Q: The target is the dinitrogenase iron-molybdenum cofactor biosynthesis protein from Sulfuricurvum, possibly just one domain of it. The binder is a nanobody. Here are the two starting sequences, each numbered sequentially from its first residue, not by an antibody scheme.
Target: MHQRIVFPTNEHHGLLSKRDAHFGRANFYTVVKIGADGTIEDVAVVKNEGHKESGCGGAVENICALGADALIVSGIGGSPLKGFAQKGLSVYYDNTSFNVQQSLLAFLDKQLPKMQPEMSCSHH
Starting nanobody: QVQLVESGGGLVQAGGSLRLSCVVSGSIFSTATMGWYRQAPGKQRELVAAINSNGVTIYVDSVKGRFTISKDNAKKTVYLQMNSLKPEDTADYFCNLQDADRPGLDVWGQGTQVTVSS

In silico complex, binder last:
């Protein structure tokens, strides 16, 4: 089964790009397509044109438009997490990986916990 | 300090095989992510294969089924077995070490040239 995995990044260097801690304000989204056999079929870098809006709602729509199955974040609020869940996009937590390659390997190694909306609703 | 020394490159005819080796000096080999990257003239450096500390591997699609990454923890060595080589595999091959526990630790070897003639 193919997977498209989105990494917010502050660089456009593909798998070597540094990850951005803030998914909505990242300069780029790095999209990695993984084949059914676990191989990298494609790496695309998309500019984040969505800095126009102050809320995370625009970021949810922009990221979902990338056709992703999963998003890897270092943090996320309850409202955007619910937005992604409603769109069927799974969100995973990674607060340690420096670049996309490290995060991708951690994801494939099943080291990254999946975030759930109820856990994020208690932040206030 | 961590150093990486690649070997095993050379000239080979299409359809041939080579095995690249990368010896790591330092105590962090078992916790590191190891990778092989390649760069052809005029092109950007691209991933070939990577292996994490748990042995999970990734490959770029163009080498799948032909190349195998592996490691030997006792020898602190990562290998790239390259079979069924094609002229488009011609590049400088670089070993890379990354450690997630030390952000910014990103060590590269000096590279070993692989030339595949038709």
């Amino acid at each position: 089964m193919h997977q498209r995995i989105v990494f917010p990044t502050n660089e456009h260097h593909g798998l070597l790009s540094k990850r951005d801690a803030h998914f909505g304000r990242a300069n780029f989204y790095t999209v990695v397509k993984i084949g059914a056999d676990g191989t990298i079929e494609d790496v695309a870098v998309v500019k984040n044109e969505g800095h126009k809006e102050s809320g995370c709602g625009g970021a949810v729509e922009n990221i979902c438009a990338l056709g992703a199955d999963a998003l890897i974040v270092s943090g996320i609020g309850g409202s955007p997490l619910k937005g992604f869940a409603q769109k069927g996009l799974s969100v995973y937590y990674d607060n340690t990986s420096f670049n996309v390659q490290q995060s991708l390997l951690a994801f494939l190694d099943k080291q990254l916990p999946k975030m759930q909306p109820e856990m994020s609703c208690s932040h206030h | 300090q961590v150093q990486l020394v690649e070997s095993g490159g050379g000239l080979v005819q299409a359809g041939g095989s080579l095995r690249l080796s990368c010896v790591v000096s330092g105590s962090i080999f078992s916790t590191a992510t190891m990778g092989w990257y390649r760069q052809a003239p005029g092109k950007q450096r691209e991933l070939v294969a990577a292996i994490n500390s748990n042995g999970v591997t990734i490959y770029v699609d163009s080498v799948k089924g032909r190349f195998t990454i592996s490691k030997d923890n006792a020898k602190k060595t990562v290998y790239l077995q390259m079979n069924s080589l094609k002229p488009e595999d011609t590049a400088d091959y670089f070993c890379n070490l990354q450690d997630a526990d030390r952000p910014g630790l990103d060590v590269w070897g000096q590279g070993t040239q692989v030339t595949v003639s038709s």
How does the starting design sit?

A: No binding was ever measured: the structures and the effects described here all come from a structure prediction model. In the modelled pose, the nanobody lies against a target helix running from Gln101 to Asp109, and against a neighboring strand and loops.

Much of the contact comes from CDR2. Binder Asn52 and Asn54 both hydrogen-bond to target Asp109, Val56 touches Leu108 and Asp109, and Ile58 sits against Ile40 and Leu105. Framework residues add to this. Tyr37, Leu47 and Trp108 cover the loop residues Leu15 and Leu16, while Lys64 forms a salt bridge with Asp37. CDR3 contributes little beyond Gln98, which meets Asn99 and Gln102.

Q: The first round takes a CDR2 residue, with the mutation asparagine 54 to phenylalanine. What happens?

A: Computed binding goes down, so asparagine stays. Asn54 hydrogen-bonds to target Asp109; Phe54 rests on Gln111 instead, and the neighboring Asn52 loses its own hydrogen bond to Asp109. Ile58 picks up Leu104 and Leu108, which doesn't make up for it. A likely reason is that phenylalanine's nonpolar ring cannot replace a polar partner for the charged aspartate.

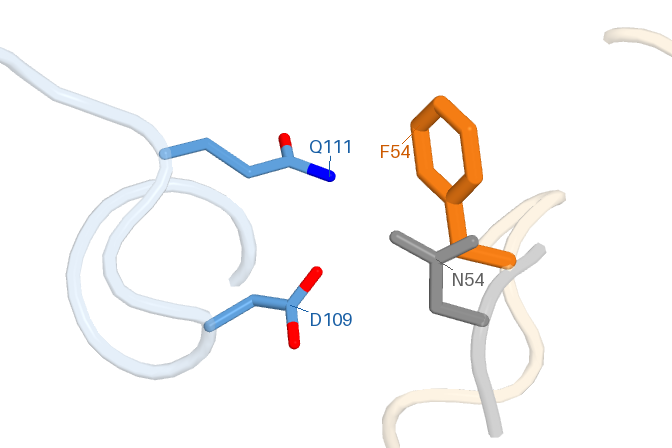
Asparagine 54 to phenylalanine, near target Asp109 and Gln111; the old side chain is gray, the new one orange and the target's residues blue. Here and below, any dashes link polar atoms that lie close in one sampled model; the text follows the consensus of the predictions, so the two can differ.

Q: What about its CDR2 neighbor, asparagine 52 to histidine?

A: This one is predicted to be very harmful, and the working design is unchanged. Asn52 touches Leu105 and hydrogen-bonds to Asp109. With histidine, the model cannot settle on a reliable placement, so there are no new contacts to read. Histidine's larger ring may be hard to fit here, though that is only an inference.

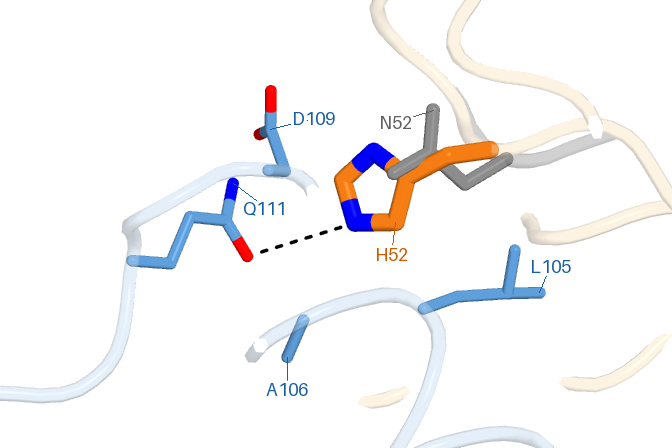
Asparagine 52 to histidine, with target Leu105, Ala106, Asp109 and Gln111.

Q: Now to CDR3, with glycine 104 to aspartate. Does a charge there matter?

A: It looks harmless, with no real change in predicted binding, and glycine is kept. Gly104 only grazes target Phe98, and Asp104 has no lasting contact with the target at all. Neighboring Pro103 moves onto Phe98. With so little contact before or after, a small effect is unsurprising.

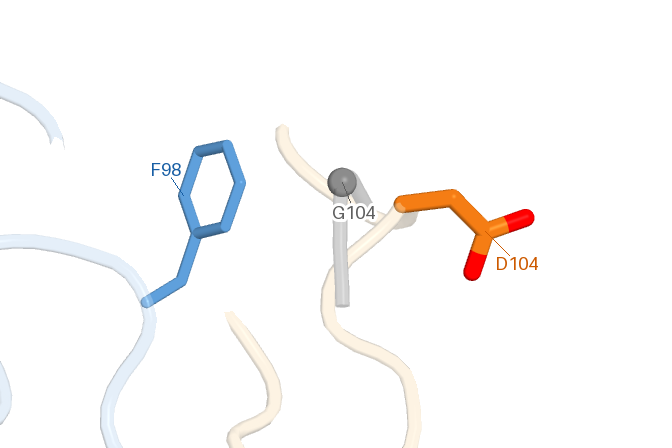
Glycine 104 to aspartate, beside target Phe98.

Q: The next round makes two CDR2 mutations together: alanine 50 to serine and isoleucine 58 to arginine. How does the pair fare?

A: Predicted binding is much weaker, and neither mutation is carried forward. Ala50 has only slight contact with Gln101 and Leu105, whereas Ile58 sits against Ile40 and Leu105. The model finds no dependable pose for the double variant. Placing arginine's charge against those greasy residues is a plausible cause, but the round cannot separate the two changes.

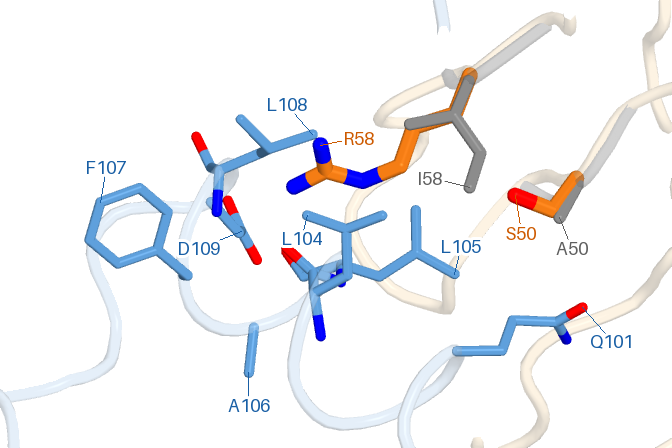
Alanine 50 to serine and isoleucine 58 to arginine, laid onto the earlier design's pose, with target residues from Gln101 to Asp109.

Q: Back in CDR3, alanine 100 has room to grow. What does alanine 100 to tryptophan do?

A: Computed binding drops a long way, so alanine remains. Ala100 lightly touches Thr96 and Gln102. Trp100 reaches Ala106 and Gln111, yet these added contacts come with a worse prediction. Perhaps the bulky ring suits this mostly polar spot poorly; the contacts alone don't settle it.

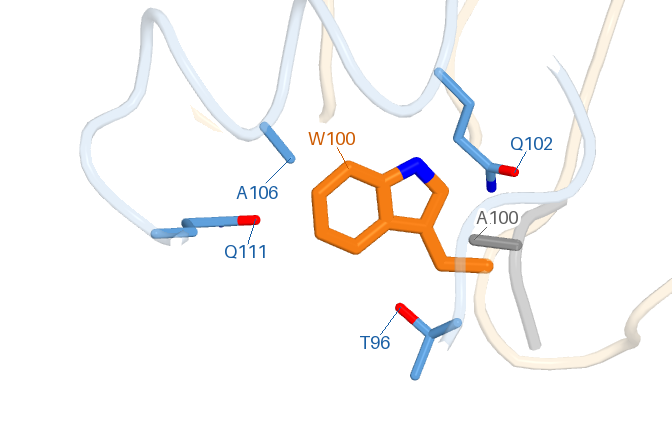
Alanine 100 to tryptophan, with target Thr96, Gln102, Ala106 and Gln111.

Q: And the same position with a charged side chain, alanine 100 to arginine?

A: Predicted binding is stronger, and arginine 100 joins the working design. Where alanine did little, Arg100 forms a salt bridge with target Asp94, hydrogen-bonds to Ser97, and lies against Thr96, Ser97 and Ala106. The opposite charges of arginine and aspartate probably account for much of the gain. Elsewhere, Asp61 shifts its contact from Glu41 to Thr39.

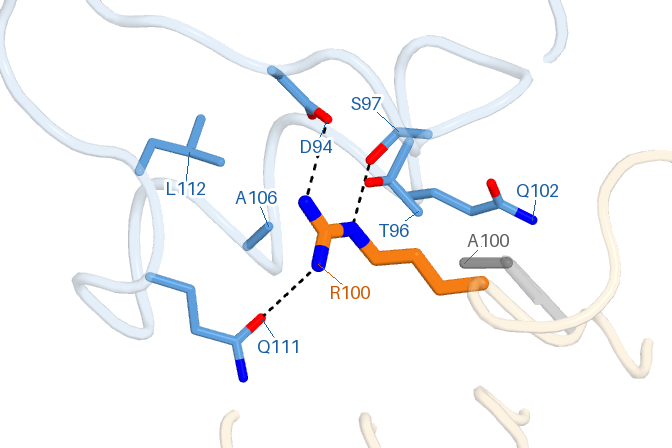
Alanine 100 to arginine, with target Asp94, Thr96, Ser97, Gln102, Ala106, Gln111 and Leu112.

Q: With arginine 100 in place, what does glutamine 98 to phenylalanine do, also in CDR3?

A: On its own it is predicted to be very harmful, and glutamine 98 stays. Gln98 hydrogen-bonds to Asn99 and Gln102. Phe98 of the binder gives up both bonds and rests on the target's own Phe98 and on Gln102. The lost polar contacts may contribute, though they hardly explain so large a fall.

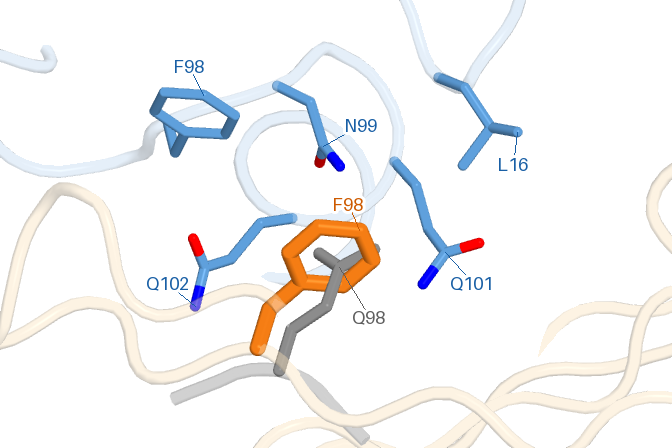
Glutamine 98 to phenylalanine, with target Leu16, Phe98, Asn99, Gln101 and Gln102.

Q: Further along CDR3, what follows from proline 103 to asparagine?

A: Almost nothing: computed binding holds level, and proline is kept. Pro103 makes only slight contact with target Thr96, and Asn103 has no steady contact. Arg100 loses its touch on Ala106 but keeps its salt bridge with Asp94, which may be why the prediction barely moves.

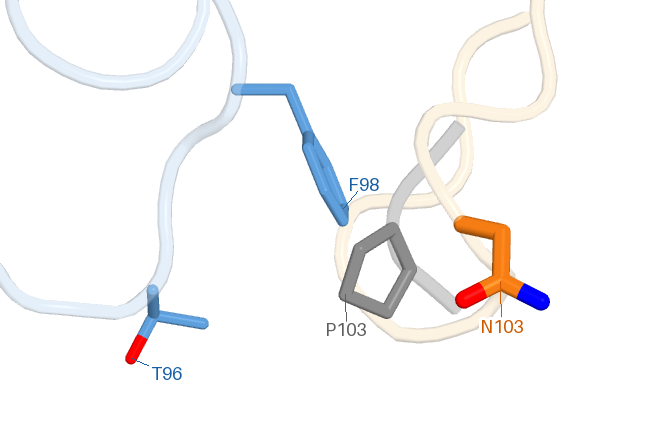
Proline 103 to asparagine, near target Thr96 and Phe98.

Q: Is arginine 100 replaceable? Take arginine 100 to tyrosine.

A: Predicted binding is weaker with tyrosine, so arginine remains. Tyr100 still covers Thr96 and Ser97 and gains Gln102, but the salt bridge with Asp94 and the hydrogen bond to Ser97 are gone. Tyrosine carries no positive charge to offer Asp94, which is the likeliest reason.

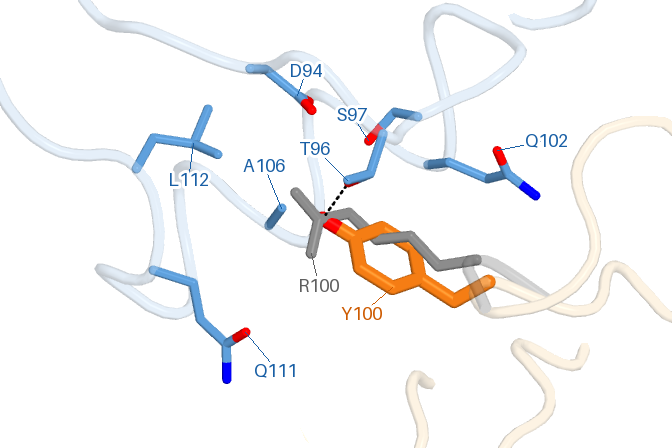
Arginine 100 to tyrosine, with target Asp94, Thr96, Ser97, Gln102, Ala106, Gln111 and Leu112.

Q: Another double round: asparagine 54 to arginine in CDR2 and aspartate 106 to asparagine in CDR3. What is the result?

A: The pair is predicted to be harmless but no improvement, so both original residues stay. Arg54 trades the hydrogen bond to Asp109 for a salt bridge with it and also touches Gln111. Residue 106 has no steady target contact in either form. One polar link to Asp109 replacing another could explain the level result, though the two mutations were not tested apart.

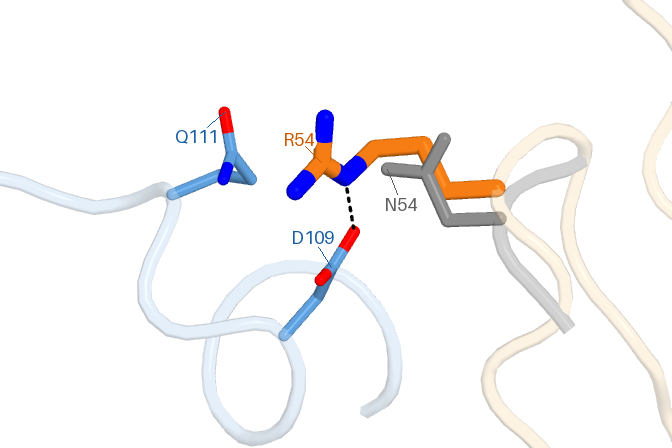
Asparagine 54 to arginine, from the round that also changes aspartate 106 to asparagine, with target Asp109 and Gln111.

Q: Position 58 comes up again, this time alone: isoleucine 58 to tyrosine?

A: Computed binding falls heavily, and isoleucine is retained. Ile58 sits against target Ile40 and Leu105, and the model gives no trustworthy placement for Tyr58. Tyrosine is larger and carries a polar hydroxyl, so it may not fit among these nonpolar neighbors as isoleucine does.

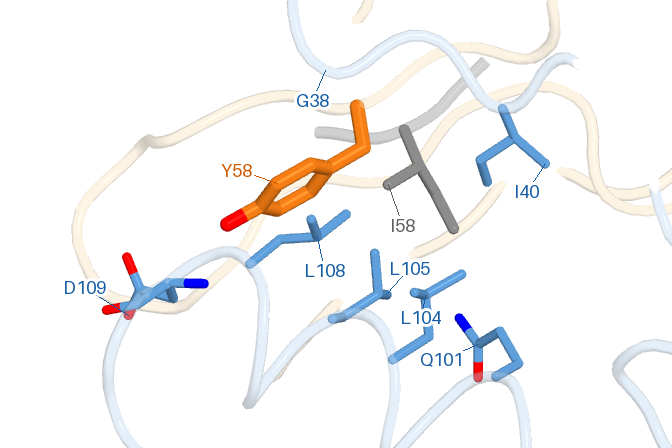
Isoleucine 58 to tyrosine, with target Gly38, Ile40, Gln101, Leu104, Leu105, Leu108 and Asp109.

Q: Position 52 also returns, with asparagine 52 to tyrosine. How does that turn out?

A: It is predicted to be very harmful, and asparagine 52 stays in the working design. Its contacts with Leu105 and Asp109 have no readable replacement, because the tyrosine variant gets no reliable pose. As with histidine, the size of the ring is a reasonable suspect.

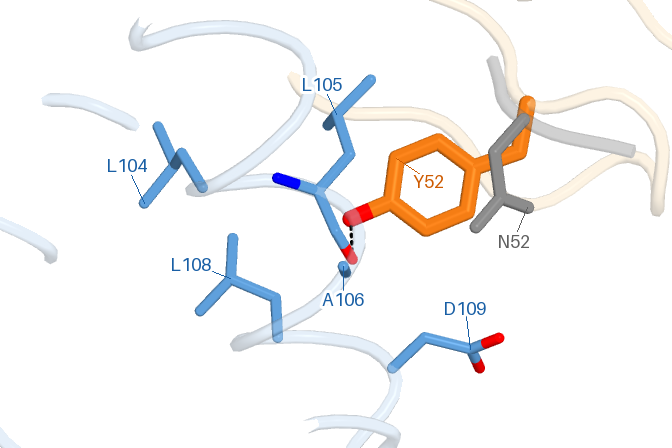
Asparagine 52 to tyrosine, with target Leu104, Leu105, Ala106, Leu108 and Asp109.

Q: The next round pairs threonine 33 to glutamine, in CDR1, with glutamine 98 to phenylalanine, in CDR3. What does the pair do?

A: Together they are predicted to be helpful, and both enter the working design. Thr33 hardly met the target; Gln33 hydrogen-bonds to Gln101 and touches Leu105. Binder Phe98 now covers Thr96, Ser97, Phe98 and Gln102. Since phenylalanine 98 alone was very harmful, its benefit appears to depend on glutamine 33. The contacts don't show why, and glutamine 33 was never tried alone.

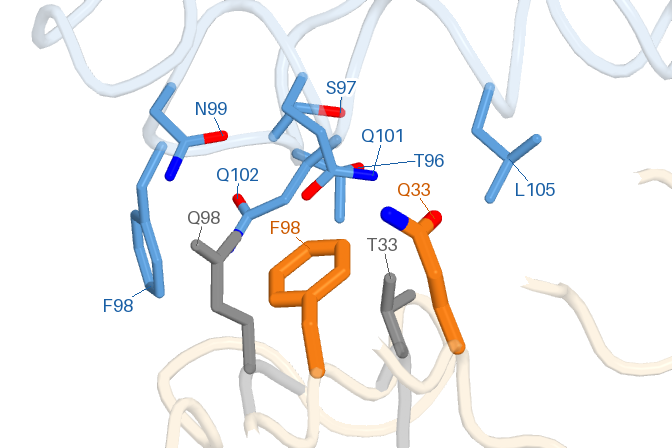
Threonine 33 to glutamine and glutamine 98 to phenylalanine, with target Thr96, Ser97, Phe98, Asn99, Gln101, Gln102 and Leu105.

Q: In this new setting, what about arginine 100 to glutamine?

A: Predicted binding is weaker, so arginine 100 is kept. Gln100 is left with faint contact to Thr96, Ala106 and Gln111, without the salt bridge to Asp94 or the hydrogen bond to Ser97. Gln33 gains a hydrogen bond to the backbone of Gln102, but the prediction still falls. Glutamine is polar yet uncharged, which again points to the charge pairing with Asp94.

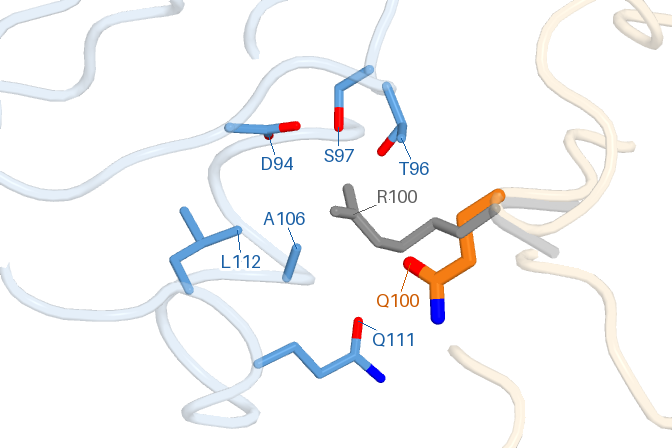
Arginine 100 to glutamine, with target Asp94, Thr96, Ser97, Ala106, Gln111 and Leu112.

Q: Position 52 once more, now asparagine 52 to serine?

A: Computed binding goes up, and serine 52 joins the working design. Ser52 keeps the hydrogen bond to Asp109 and sits against both Leu105 and Asp109. Gln33 also bonds to the backbone of Gln102, and Val56 moves from Leu105 to Leu108. Serine is small and still polar, which may suit this tight spot better than the larger side chains.

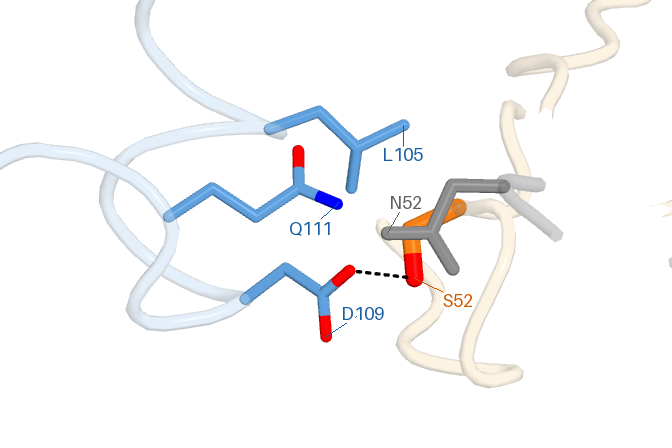
Asparagine 52 to serine, with target Leu105, Asp109 and Gln111.

Q: What of arginine 102 to tyrosine, in CDR3?

A: No meaningful change is predicted, and arginine 102 stays. Neither side chain has a steady contact with the target. Two hydrogen bonds disappear elsewhere, Asp61 to Ile40 and Asp106 to Gln102, yet the prediction holds, and the contacts don't say why.

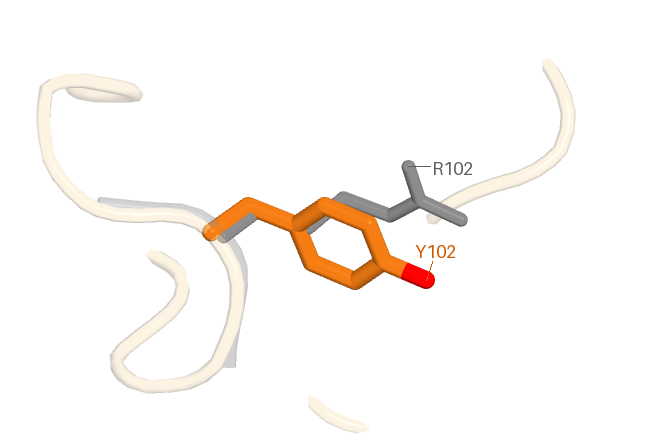
Arginine 102 to tyrosine, with no target residue close enough to be drawn.

Q: And the double round of tyrosine 59 to lysine, in CDR2, with asparagine 96 to glutamate, in CDR3?

A: Computed binding stays about where it was, and neither mutation is adopted. Residue 59 keeps its backbone hydrogen bonds with Gly38 and Ile40, and Lys59 adds one to the backbone of Asp37. Glu96 gains a hydrogen bond to Gln102, while Gln33 and Asp106 lose some of theirs. Gains and losses may roughly cancel, but the two mutations cannot be judged separately.

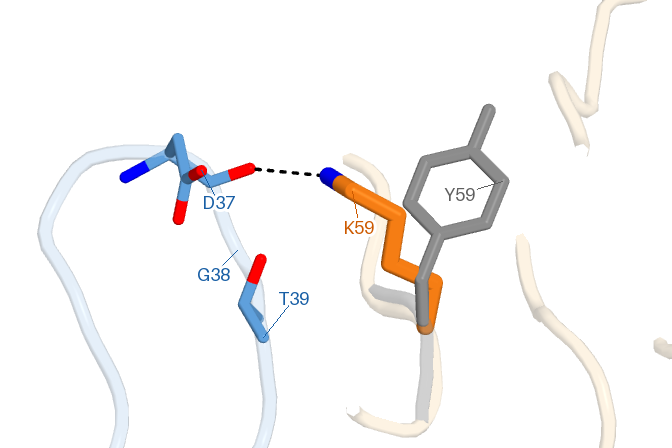
Tyrosine 59 to lysine, from the round that also changes asparagine 96 to glutamate, with target Asp37, Gly38 and Thr39.

Q: Where does that leave the working design?

A: That was the last round, so the best design is the one carrying glutamine 33, serine 52, phenylalanine 98 and arginine 100. Its predicted binding is far stronger than that of the starting nanobody, and the model is confident in its interface. Whether it binds in reality is unknown.
Final nanobody: QVQLVESGGGLVQAGGSLRLSCVVSGSIFSTAQMGWYRQAPGKQRELVAAISSNGVTIYVDSVKGRFTISKDNAKKTVYLQMNSLKPEDTADYFCNLFDRDRPGLDVWGQGTQVTVSS

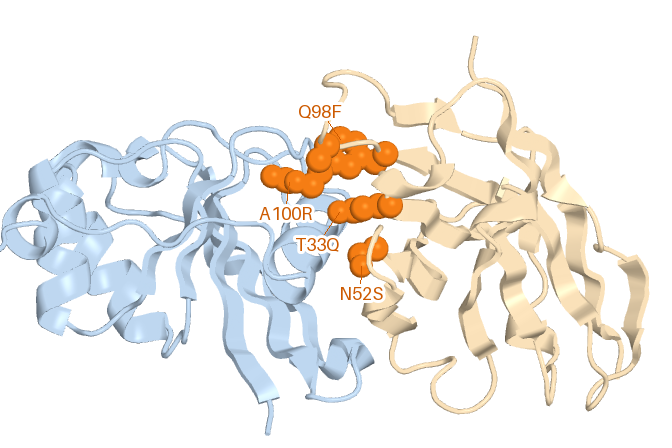
The whole final complex, target pale blue and binder pale orange, with the side chains that differ from the start as orange spheres.

Q: What, then, does this target want from a binder?

A: The predictions favor a positive charge at position 100, facing target Asp94. Arginine does better there than alanine, tyrosine or glutamine, and tryptophan in place of the original alanine is very harmful.

Near Asp109, they favor compact polar side chains. At 52, serine beats asparagine, while histidine and tyrosine, both tried in earlier versions of the design, are best avoided. At 54, asparagine serves well and phenylalanine does not; arginine seems tolerated, though it was tested only alongside a change at 106.

Position 58 calls for a greasy side chain of isoleucine's size, against Ile34, Gly38 and Leu105. Tyrosine is strongly disfavored, and so is arginine, with the caveat that it came with serine 50.

Positions 33 and 98 are best treated as a pair. Phenylalanine 98 is favored with glutamine 33 and disfavored without it.

Changes at 102, 103 and 104, where contact is slight or absent, make little difference. The framework also carries part of the interface: Tyr37, Arg45 and Leu47 cover Leu15 and Leu16, and Lys64 pairs with Asp37. None of these was varied, so keeping them is the cautious choice, not a tested one.